The starting design is a nanobody set against a largely helical face of the rRNA maturation RNase YbeY from Candidatus Curtissbacteria.

Target sequence: MVRVLITTESQYPIDQKVVKKAIFDTLKRCKIKGDYEISVLVAGKKKMLDLSRKYLKDNSLHEVLAFSQEESGGSFGKPRDNVLRLGDVVLCWPEVLKCASCDGVETDDEVYLLTTHAVLHLLGEHHD

Starting nanobody: EVQLVESGGGLVRAGGSLRLSCAASLRGINSRYIEMGWFRQDPGKEREFVAAINTRFGDTSYPDSVKGRFTISKDNARNAVYLQMNNLKPEDTAVYYCAVSRDPFSFGGNYDYWGQGTQVTVSS

A model of the two together, with the target as the first chain:
């Protein structure tokens, strides 16, 4: 079972069902067992640039970032309900719109693509 | 409009290596949003998924039977994919097919376009 916590800056009109579907599909495809929590922040350009500077030490604007629990400076703690924290996904809504246009796909398709890629990144060390 | 041509097959001894190539013509599909993959098949048996890669991010997928021995890679500028096969075993003997799915997250699922195949034979 996976718990998905989605927070949106402003009133960005992301379809949260698409985010959840991408996460569930990816975990199922990778045969991930156990109980997990993942946080998704839908942010604007300013917040995304702040995160890039703080954690990646660059000034580049990204459409998606993923931070494992280890990369965000925390340690994996076992929650009292045995739920392990996978990490954080941050989607930059203005960049999602720009990338969808450039890629020639609908916004929901781009959200699905970027979320899937971010979850694969979070799983990349141990998703066999 | 989509055309896939495999090359690099042949005869190799067990423990050896071989590199397959697939040249693709991807006219009429969104080549930025696809999955490319390799499958293999013995005569009279169903095709078996071997490796996949999406073109947007290079995310890869492998079954346990080849994980750690085979590596898929891509060259988006040439619309090409490659399969590096190391530590080959007689069980790897098959016709290898390059394929494309219009679903970039098929993970070896449903594929829309197929090449003609190239024979790989691994001898003891």
């Amino acid at each position: 079972m996976v718990r998905v916590l989605i927070t949106t800056e402003s009133q960005y009109p992301i379809d949260q069902k698409v985010v959840k579907k991408a996460i569930f599909d990816t975990l199922k495809r990778c045969k991930i067992k156990g109980d997990y929590e993942i946080s998704v922040l839908v942010a604007g350009k300013k917040k995304m640039l702040d995160l890039s500077r703080k954690y990646l030490k660059d000034n580049s604007l990204h459409e998606v970032l993923a931070f494992s629990q280890e990369e965000s400076g925390g340690s994996f703690g076992k929650p009292r309900d045995n739920v392990l924290r996978l990490g954080d996904v941050v989607l930059c809504w203005p960049e999602v719109l720009k990338c969808a246009s450039c890629d020639g796909v609908e916004t929901d398709d781009e959200v699905y693509l970027l979320t899937t890629h971010a979850v694969l990144h979070l799983l990349g060390e141990h998703h066999d | 409009e989509v055309q896939l041509v495999e090359s690099g097959g042949g005869l190799v001894r067990a423990g050896g290596s071989l590199r397959l190539s697939c040249a693709a013509s991807l006219r009429g599909i969104n080549s930025r949003y696809i999955e490319m993959g390799w499958f293999r098949q013995d005569p009279g048996k169903e095709r078996e998924f071997v490796a996949a890669i999406n073109t947007r991010f290079g995310d890869t997928s492998y079954p346990d039977s080849v994980k750690g021995r085979f590596t898929i890679s891509k060259d988006n500028a040439r619309n090409a994919v490659y399969l590096q096969m190391n530590n080959l075993k007689p069980e790897d003997t098959a016709v290898y097919y390059c394929a494309v799915s219009r679903d970039p997250f098929s993970f070896g699922g449903n594929y829309d376009y197929w090449g003609q195949g190239t024979q790989v034979t691994v001898s003891s």

Residues are numbered sequentially along each chain, without an antibody scheme. CDR1 and CDR2 meet an acidic patch formed by the target's Glu63, Asp103 and Glu110, while CDR2 and CDR3 cover a helix bearing its Leu113, Thr116, His117 and Leu120. CDR3 also reaches target Arg29. All structures and binding changes here are computed by a prediction model, not measured.

## Candidate 1: Asp59→Asn

The binder's Asp59, in CDR2, hydrogen-bonds to target His117 and rests against Leu120. For the Asp59→Asn variant, predicted binding strength falls sharply. The model finds no reliable placement for the binder. Asparagine keeps the shape but drops the charge, suggesting that the carboxylate matters.

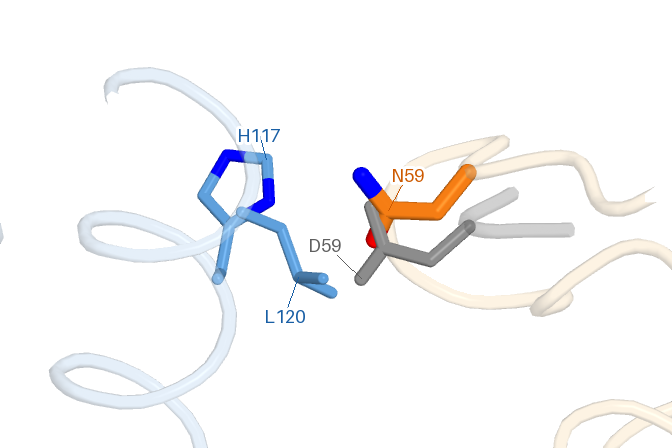
Asp59→Asn beside target His117 and Leu120, with the old side chain gray, the new one orange and target residues blue. Each close-up shows one of several predicted models, with close polar atoms joined by dashes; the text follows the consensus of the predictions, so the two can differ.

## Candidate 2: Phe107→Val

Phe107, in the binder's CDR3, lies against target Arg29 and Leu120. Changing it to valine leaves the binder about as sticky in the model. Valine makes no lasting contact, and binder Asp59 loses touch with target Leu120. The ring apparently contributes little, and the substitution is not kept.

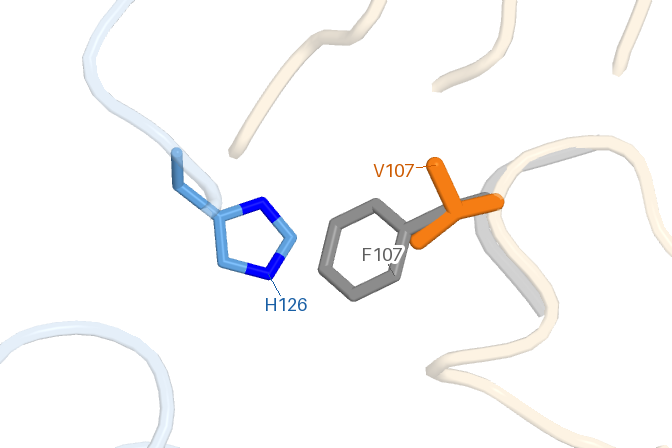
Phe107→Val with target His126, the old binder superimposed on the new pose.

## Candidate 3: Phe57→Trp

The binder's Phe57, in CDR2, sits on target Leu113, Leu114 and His117. If tryptophan is introduced, binding is predicted to suffer. No dependable pose emerges, perhaps because the larger ring does not fit this patch.

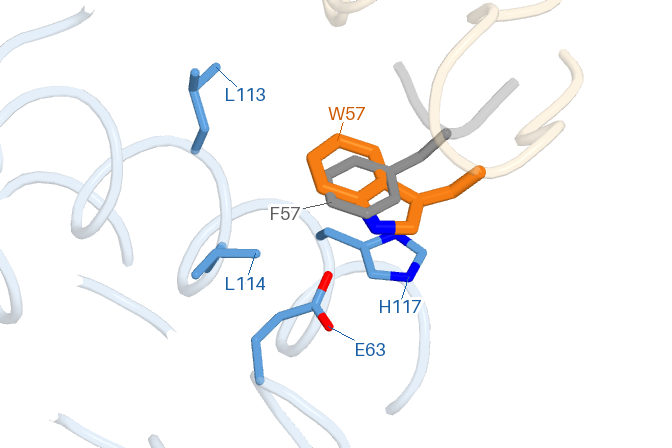
Phe57→Trp with target Glu63, Leu113, Leu114 and His117.

## Candidate 4: Ser106→Thr

Ser106, in the binder's CDR3, has no consistent contact with the target. With Ser106→Thr, predicted binding holds steady. Threonine only grazes target Arg29, probably too lightly to matter, so serine stays.

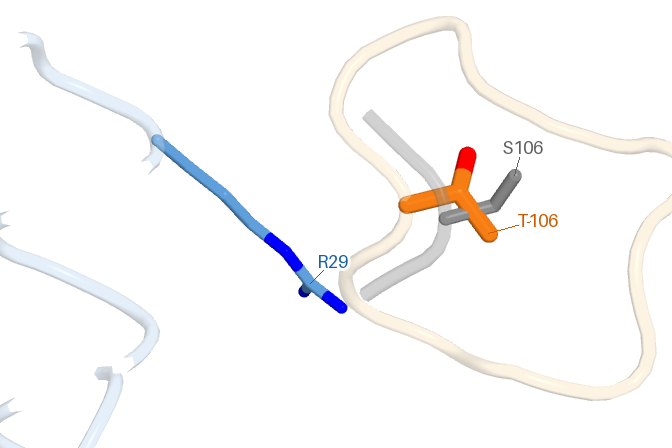
Ser106→Thr near target Arg29.

## Candidate 5: Arg56→Tyr

The binder's Arg56, in CDR2, forms salt bridges with target Glu63, Asp103 and Glu110 and leans on Leu113. For the tyrosine variant, computed binding strength drops steeply. The pose becomes uncertain, presumably because a neutral ring cannot balance the clustered carboxylates.

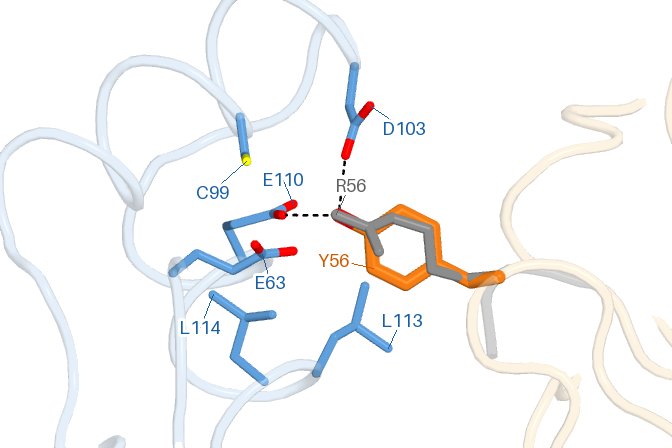
Arg56→Tyr among target Glu63, Asp103, Glu110 and Leu113.

## Candidate 6: Arg56→Asp

The same binder arginine, facing the target's acidic patch, now becomes aspartate. This makes the binder far less sticky in the prediction. Again there is no trustworthy pose. Repulsion is likely, but since tyrosine also fares badly, losing the long, positive side chain may be explanation enough.

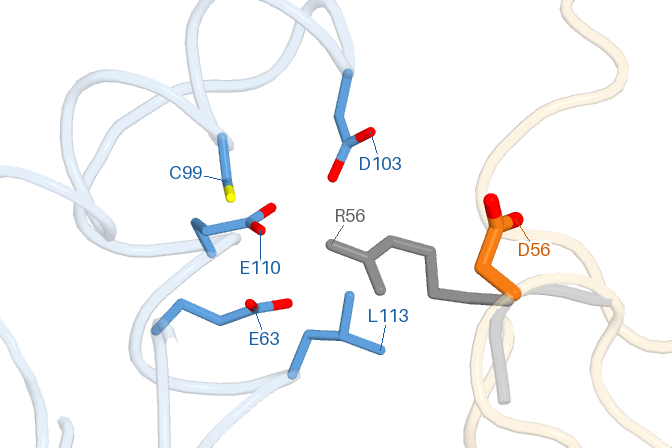
Arg56→Asp with target Glu63, Asp103 and Glu110, the variant superimposed on the earlier design's pose.

## Candidate 7: Gly108→Leu

Gly108, in the binder's CDR3, makes no regular contact with the target. If leucine is introduced, the forecast for binding is essentially unchanged. Leucine finds no partner either, and binder Asp59 slips off target Leu120. The position seems to lie outside the interface, and glycine is retained.

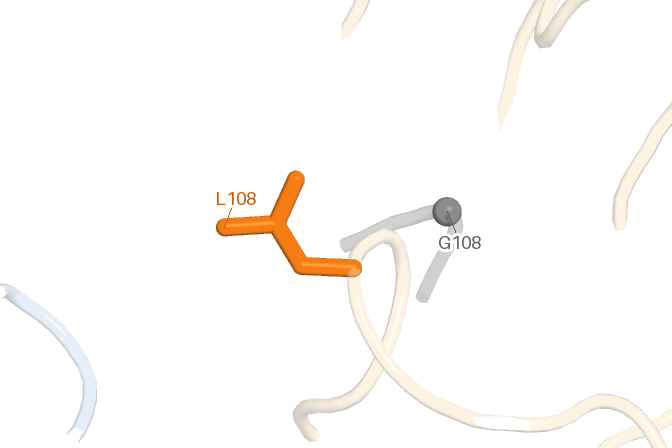
Gly108→Leu, the old binder superimposed on the new pose, with no target residue near enough to draw.

## Candidate 8: Asp59→Tyr

Here tyrosine replaces the binder aspartate that touches target His117 and Leu120. With Asp59→Tyr, predicted binding weakens greatly. The binder cannot be placed with confidence. Bulk may contribute, though the asparagine result points to the missing charge.

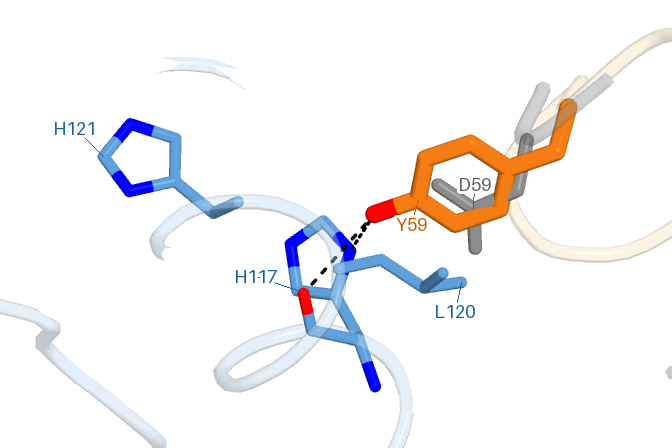
Asp59→Tyr with target His117, Leu120 and His121.

## Candidate 9: Phe57→Ile

Isoleucine takes the place of the binder ring covering target Leu113, Leu114 and His117. For this variant, modelled binding strength declines, and no convincing pose is found. Taken with tryptophan, this suggests that the patch needs phenylalanine's size and flat shape as well as its hydrophobicity.

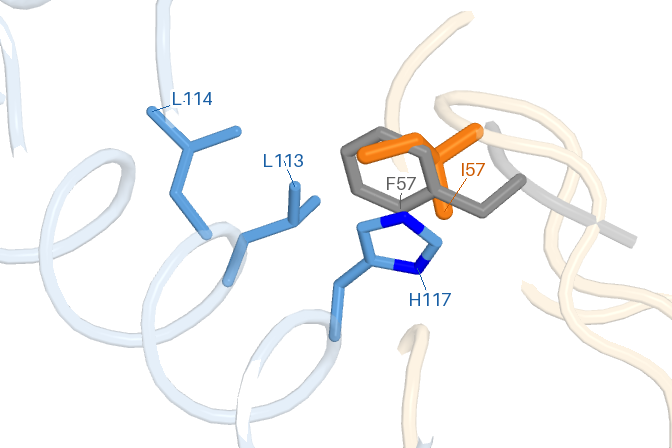
Phe57→Ile with target Leu113, Leu114 and His117.

## Candidate 10: Phe105→Tyr

Phe105, in the binder's CDR3, rests on target Leu113 and Thr116. Changing it to tyrosine makes the binder much stickier in the model. Tyr105 keeps those contacts, extends to target His117 and Leu120, and hydrogen-bonds through its own backbone to Arg29. The added hydroxyl probably suits this partly polar surface and helps seat the ring along the helix. This becomes the current lead.

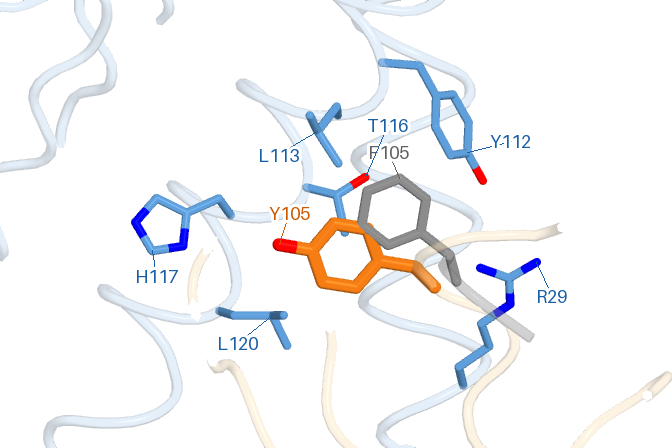
Phe105→Tyr with target Arg29, Leu113, Thr116, His117 and Leu120.

## Candidate 11: Pro104→Phe

In the current lead, CDR3's Pro104 touches target Leu113. If phenylalanine is introduced, the prediction is weaker binding. The ring still reaches only Leu113. Elsewhere, binder Tyr33 trades its hydrogen bond to the target's Asp109 backbone for bonds to Asp103 and Glu110, and binder Tyr105 gains one to the target's His117 backbone. Binder Arg56 loses its salt bridge to target Asp103. Proline's rigidity may help hold the loop in place.

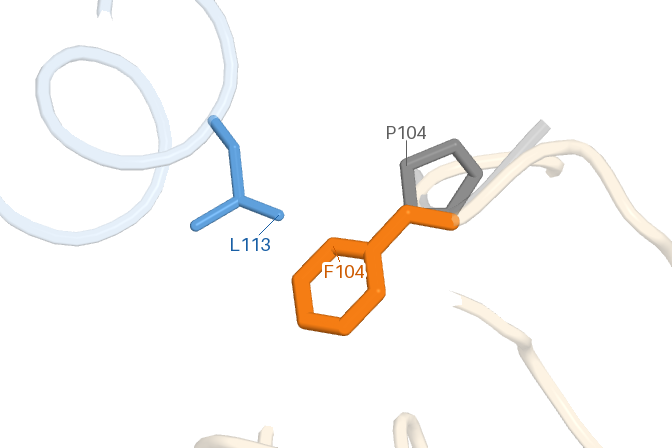
Pro104→Phe against target Leu113.

## Candidate 12: Phe107→Met

The binder's Phe107 still lies on target Arg29 and Leu120. With Phe107→Met, predicted binding improves. Methionine keeps both partners and adds target Cys30, while binder Asn30 gains a hydrogen bond to the target's Gly104 backbone. A long, flexible side chain plausibly settles between the helices better than a rigid ring or a short valine. The current lead now carries Phe105→Tyr/Phe107→Met.

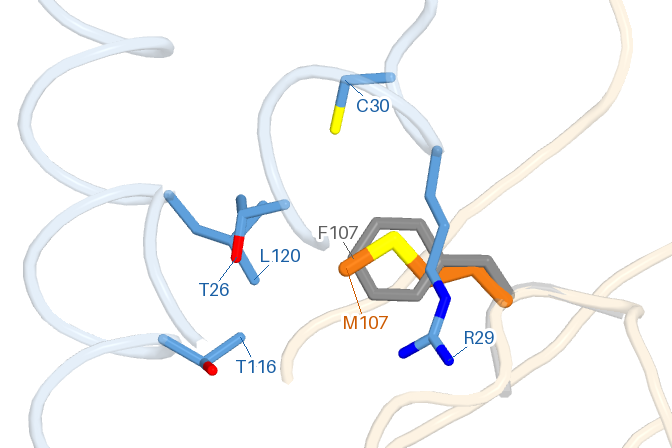
Phe107→Met with target Thr26, Arg29, Cys30, Thr116 and Leu120.

## Candidate 13: Tyr33→Phe

In the current lead, CDR1's Tyr33 contacts target Val105, Asp109 and Leu113 and hydrogen-bonds to the Asp109 backbone. For the phenylalanine variant, computed binding strength is about the same. The ring keeps its neighbours and adds target Asp103, though binder Asn30 loses its bond to target Gly104. The hydroxyl looks dispensable, but without a gain tyrosine stays.

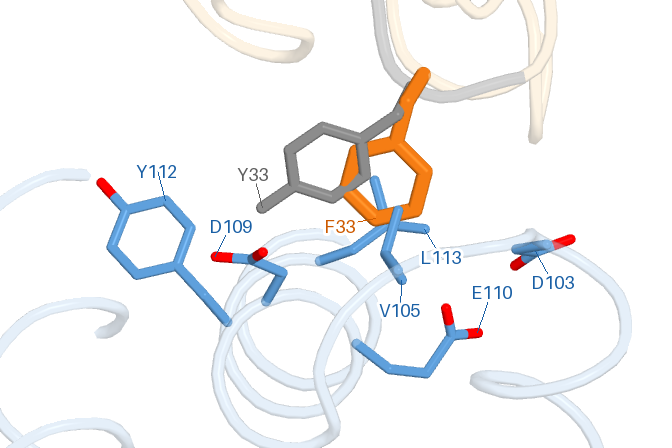
Tyr33→Phe with target Asp103, Val105, Asp109 and Leu113.

## Candidate 14: Asn54→His

Asn54, in the binder's CDR2, only brushes target Leu113. Changing it to histidine leaves the binder far less sticky in the model. Histidine packs against Leu113, and binder Arg56 bridges to target Glu110. However, the binder's Asn30, Tyr33 and Tyr105 lose contact with target Gly104, Asp109 and His117, respectively. The larger side chain may nudge the other loops out of position.

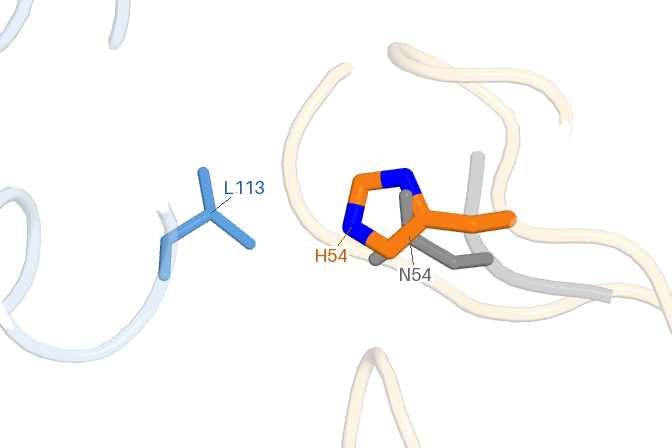
Asn54→His against target Leu113.

## Candidate 15: Asp59→Thr

The current lead retains Asp59 against target His117 and Leu120. If threonine is introduced, binding is predicted to be severely impaired. Threonine merely skims target His117 and His127. Binder Tyr33 and Arg56 engage target Glu110, and binder Tyr105 hydrogen-bonds to target His117, but CDR1 lets go of the target's Gly104 and Asp109. A hydroxyl apparently cannot stand in for the carboxylate.

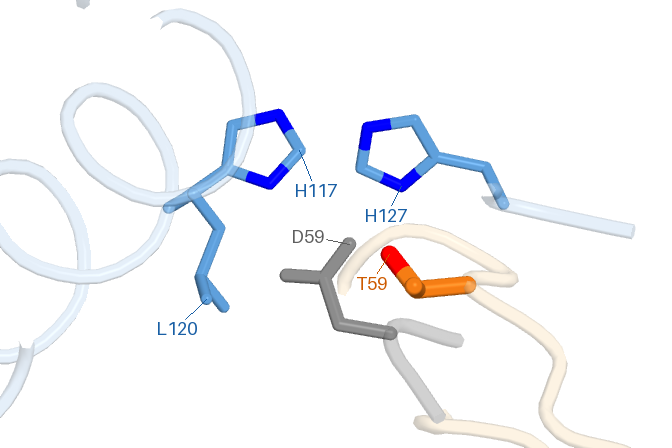
Asp59→Thr with target His117, Leu120 and His127.

## Candidate 16: Tyr105→His

The binder's Tyr105 spans target Leu113, Thr116, His117 and Leu120, with its backbone bonded to Arg29. With Tyr105→His, predicted binding weakens markedly. The backbone bond survives, but histidine covers only Leu113 and Thr116, and binder Asn30 releases target Gly104. Phenylalanine had the same short footprint, so tyrosine's advantage probably lies in its reach.

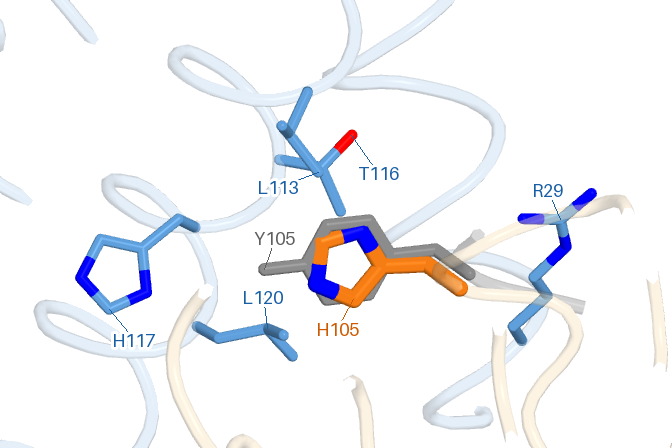
Tyr105→His with target Arg29, Leu113, Thr116, His117 and Leu120.

## Candidate 17: Asp59→Leu

Leucine now replaces the binder's Asp59, which bonds to target His117 beside Leu120. For this variant, expected binding strength plunges, and the model settles on no credible pose. Every replacement tried here removes the negative charge, the likeliest common cause.

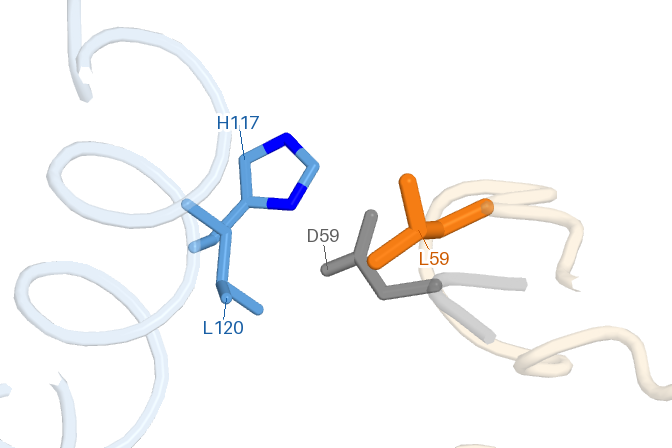
Asp59→Leu with target His117 and Leu120.

## Candidate 18: Asp103→Ser

The binder's own Asp103, in CDR3, forms a salt bridge with target Arg29. Changing it to serine leaves the binder no more or less sticky in the prediction. Serine holds no stable contact, so the bridge seems to add little, perhaps because water competes for it. Aspartate is retained.

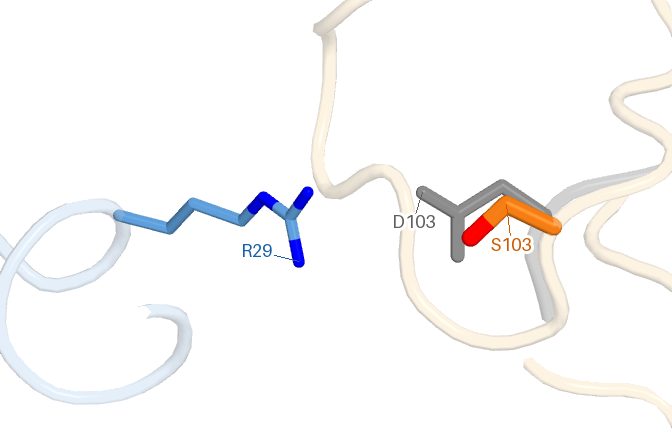
Binder Asp103→Ser near target Arg29.

## What this target wants

The best design overall is candidate 12, Phe105→Tyr/Phe107→Met, with a confidently modelled interface and far better predicted binding than the start.

Final sequence: EVQLVESGGGLVRAGGSLRLSCAASLRGINSRYIEMGWFRQDPGKEREFVAAINTRFGDTSYPDSVKGRFTISKDNARNAVYLQMNNLKPEDTAVYYCAVSRDPYSMGGNYDYWGQGTQVTVSS

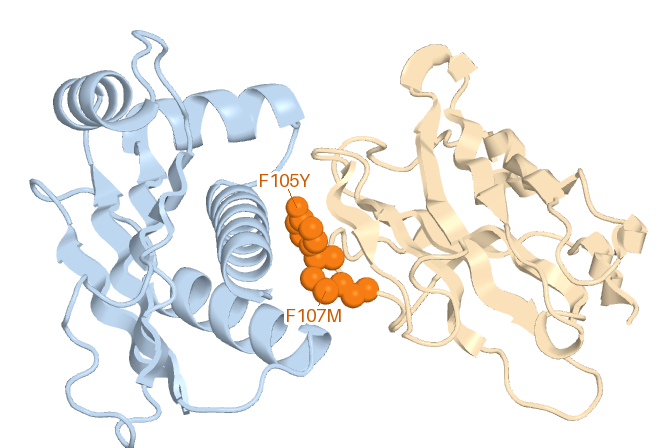
The final complex, with the target pale blue, the binder pale orange and the side chains of Phe105→Tyr/Phe107→Met as orange spheres.

The predictions favor keeping the binder's CDR2 anchors. Arg56 supplies a long, positive side chain to the target's acidic patch, Phe57 lays a flat ring on the target's Leu113, Leu114 and His117, and Asp59 offers that histidine a carboxylate. In CDR3, they favor tyrosine at 105 to stretch along the target helix as far as Leu120, and flexible, hydrophobic methionine at 107 against target Arg29, Cys30 and Leu120.

Binder position 33 accepts either tyrosine or phenylalanine, and the substitutions tried at 103, 106 and 108 make little predicted difference. The models argue against removing the binder's charge at 56 or 59, reshaping its ring at 57, shortening the one at 105, or putting bulkier rings in place of Asn54 and Pro104.